Substitutions in an antibody Fv designed against a DinI family protein

The starting design is an antibody Fv modelled against a DinI family protein from Enterobacterales. Its light chain runs a loop alongside a target strand, while its heavy chain reaches into a hydrophobic patch. All structures and outcomes here come from a prediction model, and real binding could differ.

Target sequence: MRVEVLFDKQAKVSQPVMAALANELQKKISPQFPNARFRVASSSSTLLQVTGTKDETEYQSIQSIIQEIWEDDSWVPVN

Starting design: VH: QVQLVQSGAEVKKPGASVKVSCKASGYTVTDYPMHWVRQAPGQGLEWMGYIYPDDGDANYHQNFKDRVTMTRDTSISTAYMELSRLRSDDTAVYYCARGATTKIDIGTMAPWGQGTTVTVSS VL: DIVMSQSPSSLSASVGDRVTITCKSSQSFSGERMVFVPIAWYQQKPGKSPKLLIYWAPFRLSGVPDRFSGSGSGTDFTLTISSLQPEDFATYYCQQGNGGVTFGQGTKLEIK

Modelled complex:
Amino acid sequence: MRVEVLFDKQAKVSQPVMAALANELQKKISPQFPNARFRVASSSSTLLQVTGTKDETEYQSIQSIIQEIWEDDSWVPVN
Amino acid sequence: QVQLVQSGAEVKKPGASVKVSCKASGYTVTDYPMHWVRQAPGQGLEWMGYIYPDDGDANYHQNFKDRVTMTRDTSISTAYMELSRLRSDDTAVYYCARGATTKIDIGTMAPWGQGTTVTVSS
Amino acid sequence: DIVMSQSPSSLSASVGDRVTITCKSSQSFSGERMVFVPIAWYQQKPGKSPKLLIYWAPFRLSGVPDRFSGSGSGTDFTLTISSLQPEDFATYYCQQGNGGVTFGQGTKLEIK
Repeated sequence: MRVEVLFDKQAKVSQPVMAALANELQKKISPQFPNARFRVASSSSTLLQVTGTKDETEYQSIQSIIQEIWEDDSWVPVN
Repeated sequence: QVQLVQSGAEVKKPGASVKVSCKASGYTVTDYPMHWVRQAPGQGLEWMGYIYPDDGDANYHQNFKDRVTMTRDTSISTAYMELSRLRSDDTAVYYCARGATTKIDIGTMAPWGQGTTVTVSS
Repeated sequence: DIVMSQSPSSLSASVGDRVTITCKSSQSFSGERMVFVPIAWYQQKPGKSPKLLIYWAPFRLSGVPDRFSGSGSGTDFTLTISSLQPEDFATYYCQQGNGGVTFGQGTKLEIK
């Protein structure tokens, strides 16, 4: 399984924030998916993609975890 | 409880400026971008830009970049949008809206302020 | 700017109907497999501020009824209301957030 989050360069997401997101993805996903790999980077488009899910159950589990991460602001670094 | 409370309605003449305030409460204002969106009567939503309140960095839509200034006062948790050289077609409701789900600007907005009606008439 | 083209511009439906509103982007948001894209859907009732329903295409904001769902990839995105309720009378906007923000022109949903 691979989880990749790309931010459009115009969104100006800082490197510390991107690193914190990679750590949070690992923290929340690795207990259920210990071999998952994570990448957060700047690119020409903003998107999140997940590859290497086994079935719909894994897909729904990952979707739930990602939403929890997006809706919890405790992991985002303070200046 | 996150709330955005905007300043009251304004009536302006063409050529004047307007400055709308948006007071934030229930969250750390420096942690989220603040967007400004307007809506002319009977029309759709028009994004004007955003500001990061921590450093004051702003990104303006090209249609407004020569007339809009977005600022903030973090000591009172308040964002401001100033639009200069007003025209009659600037008559609209102006909304502030917080970046929605994280401190990262992912382009979504919740909550929204109640709106500020700006009327520009000669 | 990324253009968001909404259709239909207006629509009438009955309580209990399944409703689909579509939005087409001028830029493709495609990935290899499961893709979450910076597309959002808002509801606006007359005289009120917009309300976020759906973000990153399929994510429903906490507190939004589960009859609302978002989907799509590439250039084509949809908001679906699976069983229309009387309180769903509103104008709906799609929105892209890829480095900047643009809204669709809106879809006015009227209840018969």

Numbering is sequential along each chain and follows no antibody scheme. In CDR-L1, light-chain M34 and F36 form backbone hydrogen bonds with target V50 and L48, and their side chains rest against helical residues: Y59 for the first, Q63 and I66 for the second. Light-chain Y55, W56 and F59 gather around target W70, as do heavy-chain T101, T102 and I106 from CDR-H3. Heavy-chain I104 sits among target F7, V13, V17 and W75. Each trial modifies the parent, meaning the best design so far, and is compared with it.

Trial 1, light-chain F36K/F59Q, is expected to hurt. The variant cannot be placed reliably on the target, so its contacts are unknown. The two phenylalanines covered target L48, Q63, I66, Q67 and W70 between them, and polar replacements probably suit the hydrophobic parts of that surface poorly. The starting design remains the parent.

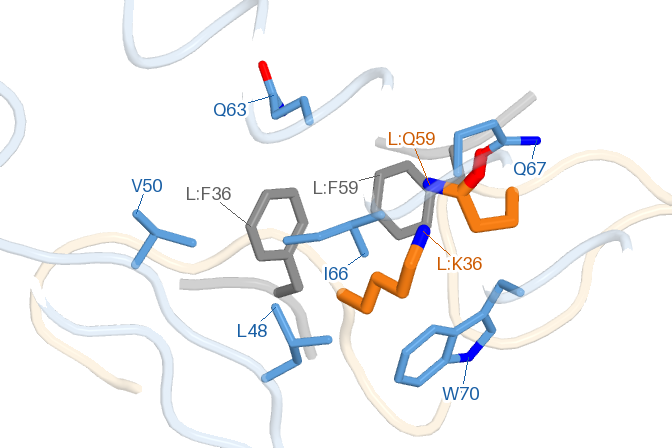
Light-chain F36K/F59Q with target L48, Q63, I66 and W70, showing old side chains in gray, new ones in orange and target residues in blue. Only one of the repeated predictions is pictured each time, with dashes for its possible hydrogen bonds; the text goes by what most predictions agree on, which may be fewer bonds.

Trial 2 combines heavy-chain T102K with light-chain M34F and is expected to help greatly. The threonine lay against target W70, whereas the lysine lies against D73 and V76, bringing a positive charge near an acidic loop residue. The phenylalanine keeps methionine's backbone bond to target V50 and its packing with V50 and Y59. Light-chain N98 loses its contacts with target D8 and a hydrogen bond to T46. Charge complementarity is a plausible reason for the gain, though either substitution could contribute. Both carry forward.

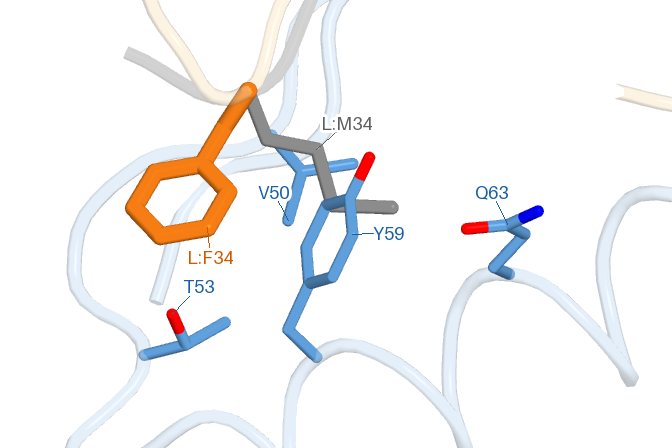
Light-chain M34F beside target V50, T53, Y59 and Q63.

Trial 3 makes light-chain F34G alone, which is expected to help. The backbone bond to target V50 survives, while side-chain packing with V50 and Y59 disappears. Lost packing does not explain a gain, but glycine may let this version of the loop settle with less strain. This variant becomes the parent.

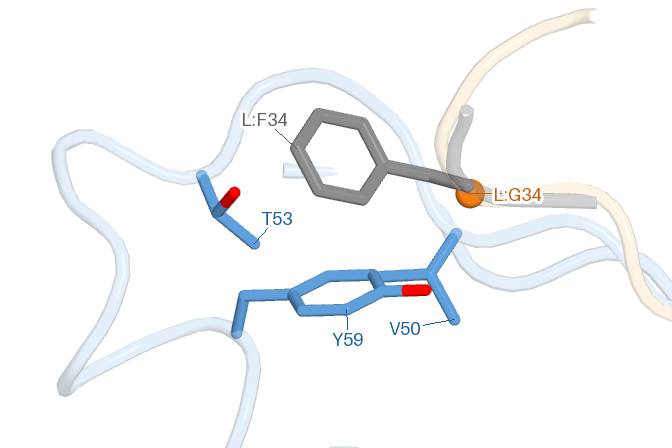
Light-chain F34G beside target V50, T53 and Y59.

In trial 4, heavy-chain K102N and light-chain P38L/F59L are expected to hurt badly. Asparagine bonds to the backbone of target W70 and still touches D73, but gives up the lysine's charge, its contacts with V76 and V78, and the backbone bond it makes to D73 in this parent. Light-chain L38 only grazes target T46, where proline packed, and light-chain L59 no longer reaches target I66. Several small losses may add up, and the parent stays.

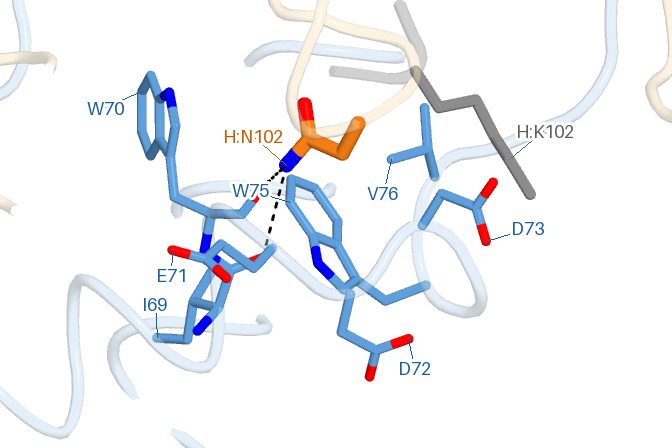
Heavy-chain K102N near target W70, D73 and V76, with the old binder superimposed on the new pose.

Trial 5 pairs heavy-chain Y32N with light-chain R33N, and little change is expected. The tyrosine's hydrogen bond to target D73 and the arginine's salt bridge to target E56 both go, while heavy-chain D31 and K103 pick up target V78. Those polar links seem either dispensable or offset by the new packing. Neither substitution is kept.

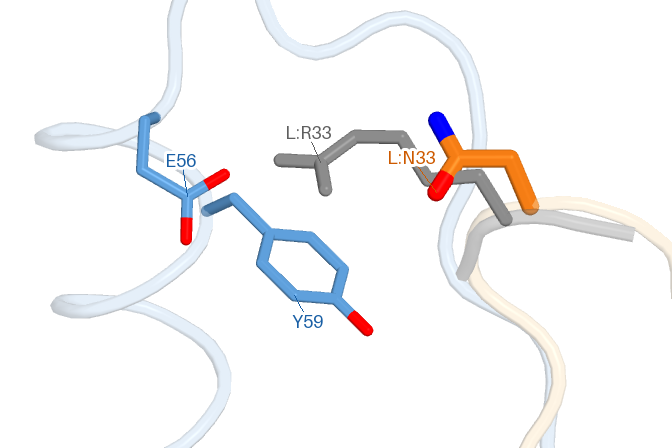
Light-chain R33N with target E56 and Y59.

Trial 6 is light-chain F36G, expected to hurt severely. Glycine retains the backbone bond to target L48 but cannot replace the ring's packing against L48, Y59 and Q63. Light-chain V35 takes up some of that surface, yet light-chain G34 loses its bond to target V50. The side chain at 36 probably both fills space and steadies the strand pairing, so the parent keeps phenylalanine.

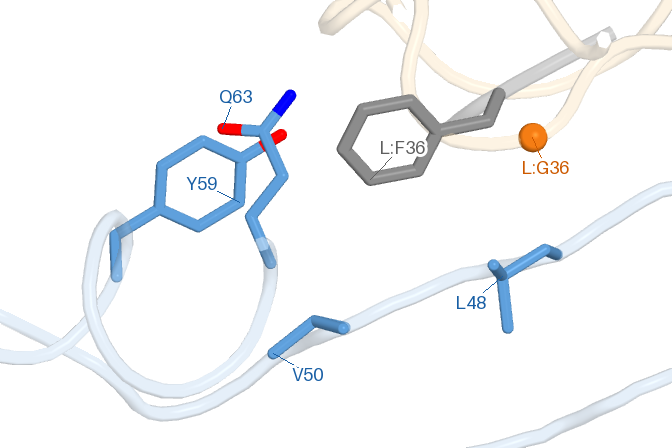
Light-chain F36G among target L48, V50, Y59 and Q63.

For trial 7, heavy-chain N59F/K103M plus light-chain W56A, the expectation is that they hurt a great deal. No dependable complex emerges. In the parent, the tryptophan spans target T46, L47, L48 and W70, the lysine touches V17 and V76, and the asparagine just brushes Q10. Removing the large ring is the obvious suspect, but it is not tested separately. All three are dropped.

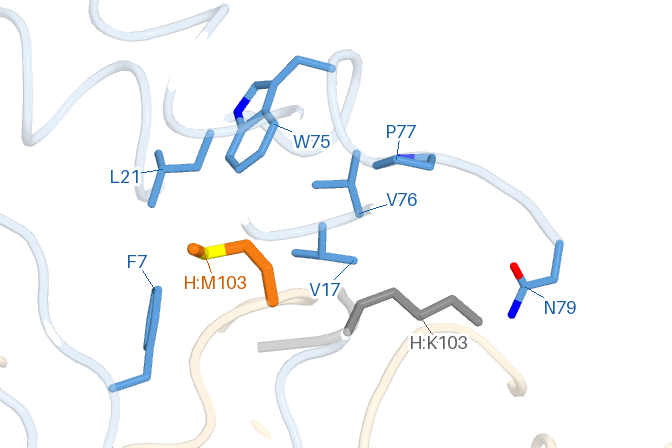
Heavy-chain K103M with target F7, V17, W75 and V76.

Trial 8 introduces heavy-chain D54K/K102G and light-chain R60N, a set expected to hurt considerably. Heavy-chain K54 gains packing with target N79, and light-chain N60 preserves the backbone bond to target Q67. Heavy-chain G102, however, loses the lysine's hold on target D73, V76 and V78, and heavy-chain Y50 loses a bond to target Q10. The missing lysine at 102 may matter most. The parent is unchanged.

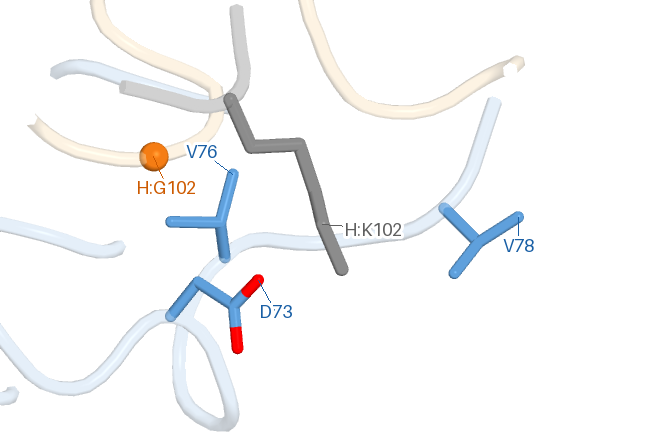
Heavy-chain K102G next to target D73, V76 and V78.

Trial 9, light-chain P38Q/F59W/G100R, is expected to make no real difference. Tryptophan extends the phenylalanine's footprint to target L48 and W70 and hydrogen bonds to Q63. Meanwhile, glutamine has little of the proline's contact with target T46, arginine finds no stable partner, and heavy-chain I106 leaves target F7 and T46. Gains and losses may cancel, and nothing carries forward.

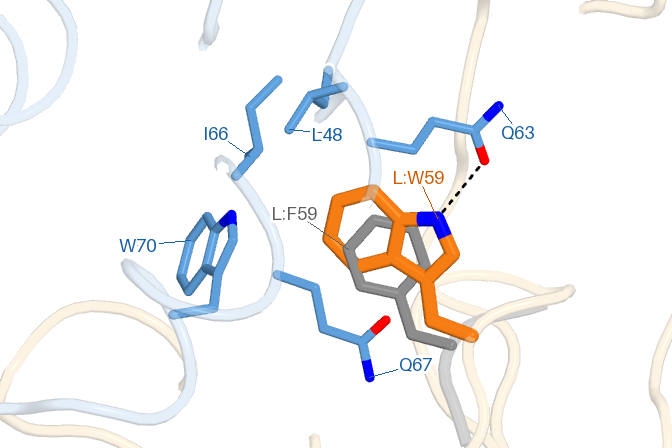
Light-chain F59W with target L48, Q63, I66, Q67 and W70.

In trial 10, light-chain G34F/V35I is expected to hurt substantially. Phenylalanine again packs with target V50 and Y59, but isoleucine only skims L47 and Q49, where valine sat snugly. Trial 3 already favored glycine in this setting, and a bulkier branched neighbor may make the loop fit worse still. The parent is retained.

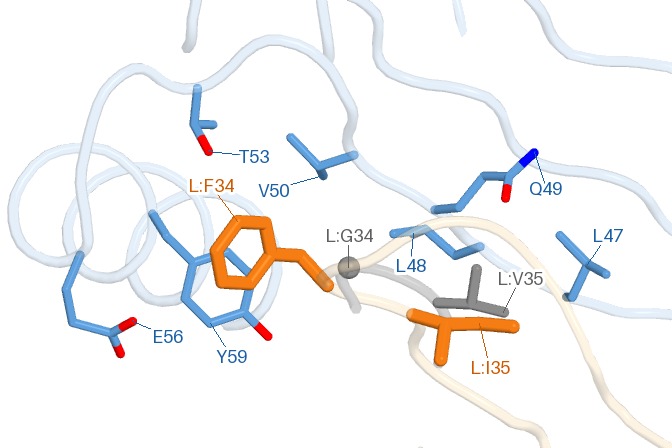
Light-chain G34F/V35I along target L47, Q49, V50 and Y59.

Trial 11 joins heavy-chain K102E to light-chain N98Y and is expected to hurt a lot. The tyrosine adds packing and a hydrogen bond with target S45, and the position still bonds to the T46 backbone. Glutamate keeps the lysine's contact with target V76 but puts a negative charge beside D73. Repulsion is the likely problem, although the tyrosine cannot be cleared. Neither is adopted.

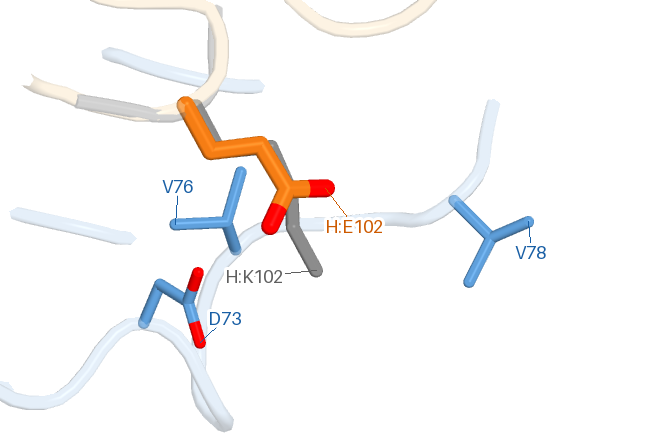
Heavy-chain K102E next to target D73, V76 and V78.

Trial 12 makes heavy-chain Y52N and light-chain G34P/F36M, with a roughly neutral effect expected. Asparagine loses the tyrosine's contacts with target Q10 and K12. Proline, which has no backbone NH, trades the bond to target V50 for packing against Y59. Methionine preserves the bond to target L48 and packing with L48 and Q63, suggesting that light-chain position 36 need not be aromatic. The parent stands.

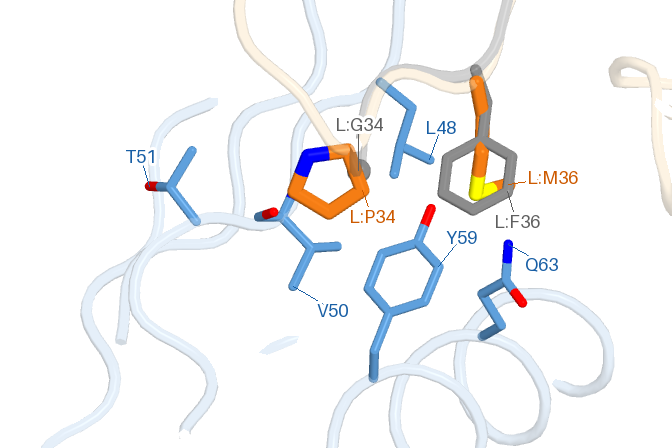
Light-chain G34P/F36M with target L48, V50, Y59 and Q63.

Trial 13, heavy-chain D105G with light-chain E32Q, is expected to hurt sharply. Direct contacts do not explain it: heavy-chain position 105 hardly meets target A11 and V13 either way, and glutamine keeps glutamate's bond to target Q49. However, heavy-chain I104 loses target V17, and heavy-chain I106 loses target T46 and W70, so a glycine between them may loosen CDR-H3. Both substitutions are discarded.

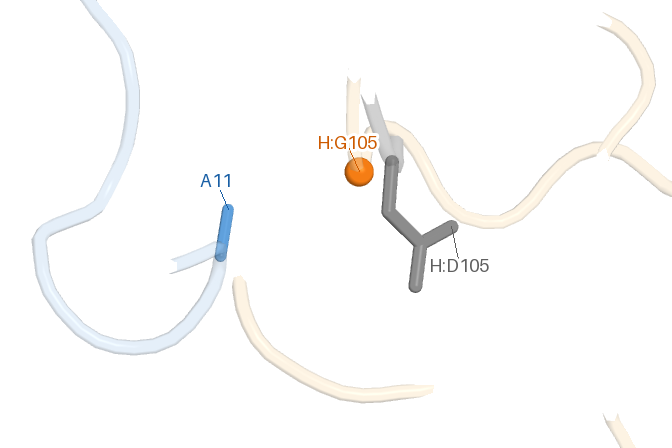
Heavy-chain D105G near target A11.

Trial 14 brings in heavy-chain D54T and light-chain V35S/P58V, which together are expected to help. Serine exchanges valine's packing with target L47 and Q49 for a hydrogen bond to Q49, a natural partner for a hydroxyl. The threonine loses a marginal contact with target N79, and the new valine, like proline, only brushes Q63. Heavy-chain K103 also gains a bond to the backbone of target P77. The benefit could come from these bonds or from altered loop shape, and all three substitutions enter the parent.

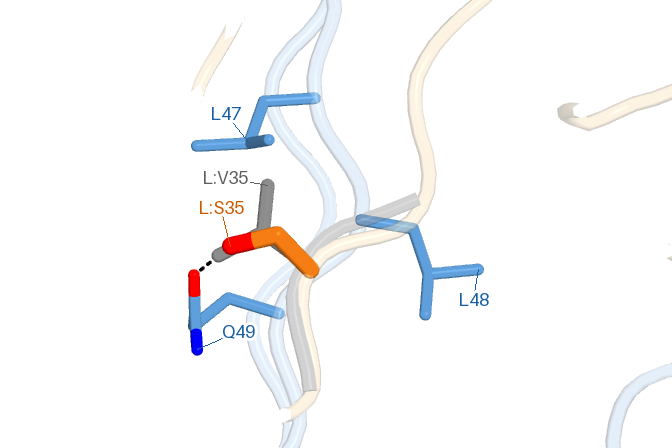
Light-chain V35S beside target L47, L48 and Q49.

In trial 15, light-chain G34F/F36L is expected to help. Both backbone bonds to the target strand persist. The new phenylalanine lies against target V50, T53, K54, E56 and Y59, a broader patch than it reached earlier, while leucine holds L48 and Q63 but releases Y59. Light-chain S35 swaps its bond to target Q49 for packing and gains a backbone bond to Y59. Smaller neighbors at 35 and 36 may give the ring room it lacked in trial 10. The pair carries forward.

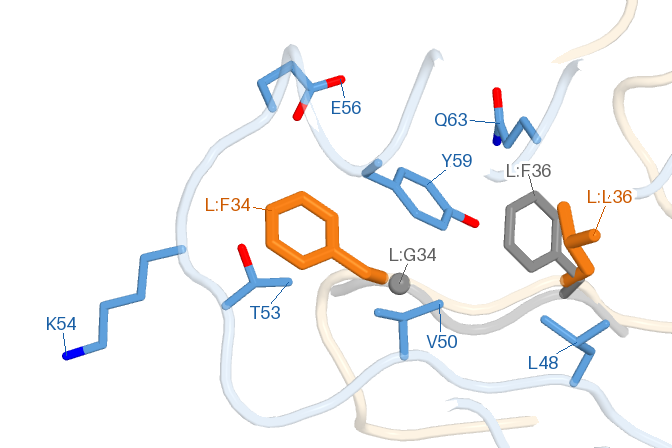
Light-chain G34F/F36L with target L48, V50, K54, E56, Y59 and Q63.

Trial 16 combines heavy-chain K102D with light-chain F34I/P38V and is expected to hurt heavily. The prediction yields no trustworthy arrangement, so only the old contacts offer clues. Aspartate could repel target D73, isoleucine may cover less of the surface around target V50 and Y59, and valine replaces a proline that rested on target T46. The parent stays.

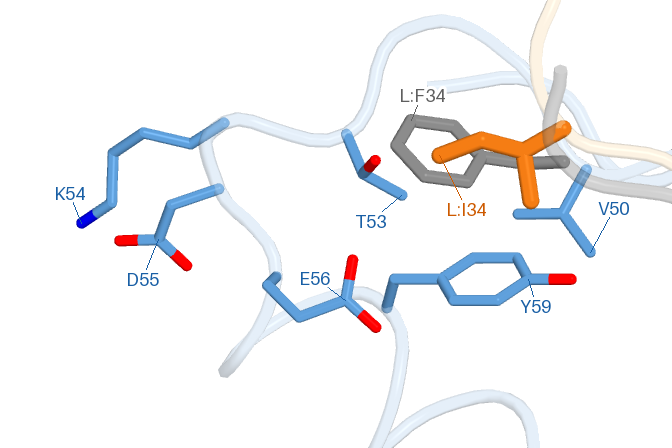
Light-chain F34I with target V50, T53, E56 and Y59.

With heavy-chain K102E and light-chain F34G, trial 17 is expected to hurt greatly. Glutamate touches target D73 and V76 just as lysine did, but now like charges meet. Glycine gives up the ring's packing and the backbone bond to target V50, bonding to Y59 instead. The result fits the repulsion proposed in trial 11, though the weakened CDR-L1 contact may also count. Neither change is kept.

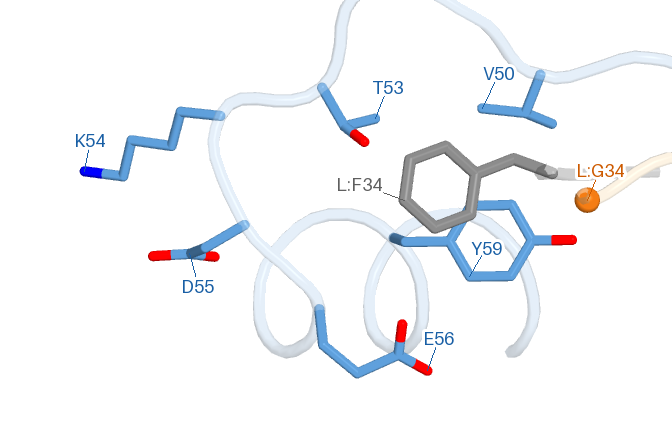
Light-chain F34G with target V50, K54, E56 and Y59.

Trial 18, light-chain F34H/P38R/F59Y, is expected to hurt badly. Histidine keeps the backbone bond to target V50 and adds a bond to E56, but its packing shrinks to Y59. Arginine scarcely reaches target T46, where proline packed, while tyrosine adds a bond to Q63 and contact with W70. Heavy-chain T101 loses its hold on target W70. The new polar bonds apparently fail to repay the lost packing, and the set is rejected.

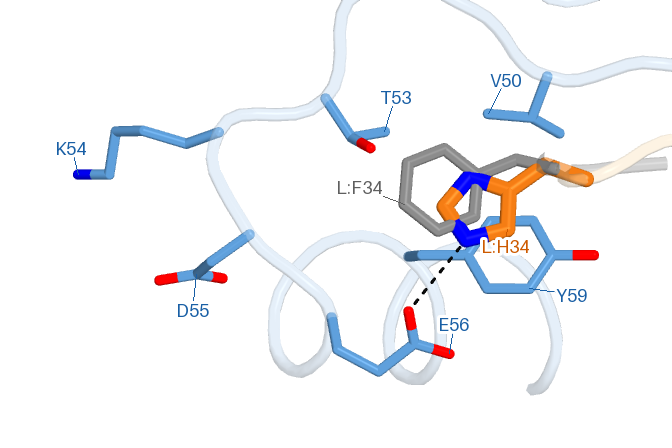
Light-chain F34H with target V50, T53, E56 and Y59.

The best design overall comes from trial 15 and is predicted to be far better than the start. It carries heavy-chain D54T/T102K and light-chain M34F/V35S/F36L/P58V, and its interface is modelled with confidence.

Final design: VH: QVQLVQSGAEVKKPGASVKVSCKASGYTVTDYPMHWVRQAPGQGLEWMGYIYPTDGDANYHQNFKDRVTMTRDTSISTAYMELSRLRSDDTAVYYCARGATKKIDIGTMAPWGQGTTVTVSS VL: DIVMSQSPSSLSASVGDRVTITCKSSQSFSGERFSLVPIAWYQQKPGKSPKLLIYWAVFRLSGVPDRFSGSGSGTDFTLTISSLQPEDFATYYCQQGNGGVTFGQGTKLEIK

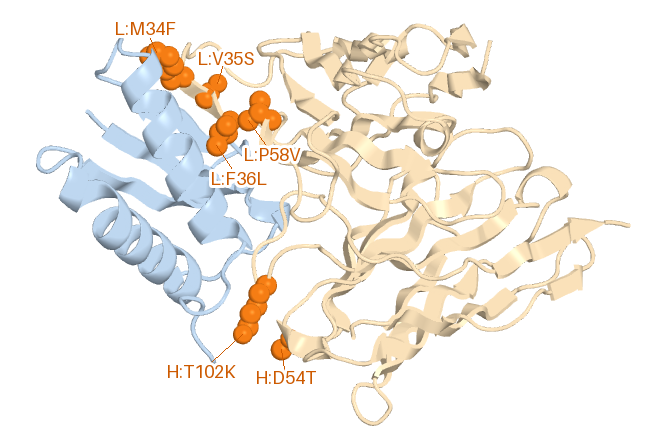
The whole final complex, with the target in pale blue, the binder in pale orange and side chains that differ from the start as orange spheres.

For this target, the predictions favor a CDR-L1 that pairs its backbone with target L48 and V50 and places a hydrophobic side chain at light-chain 36. Phenylalanine, leucine and methionine all appear workable there. Light-chain 34 depends on its surroundings: glycine is preferred to phenylalanine beside V35 and F36, whereas the best combination is F34, S35 and L36.

They also favor lysine at heavy-chain 102, beside target D73 and V76. Every variant replacing it fares much worse, although each carries other substitutions too. The rest of the modelled interface rests largely on heavy-chain I104 and I106 against target F7, and on aromatic light-chain Y55, W56 and F59 along the helix bearing target W70. Light-chain P38, against target T46, is replaced in no improved variant.

The predictions argue against an acidic residue facing target D73 and against glycine at light-chain 36. Less certainly, they discourage a charge at light-chain 36, removing the ring of light-chain W56, glycine at heavy-chain 105, and giving up broad packing for an extra hydrogen bond.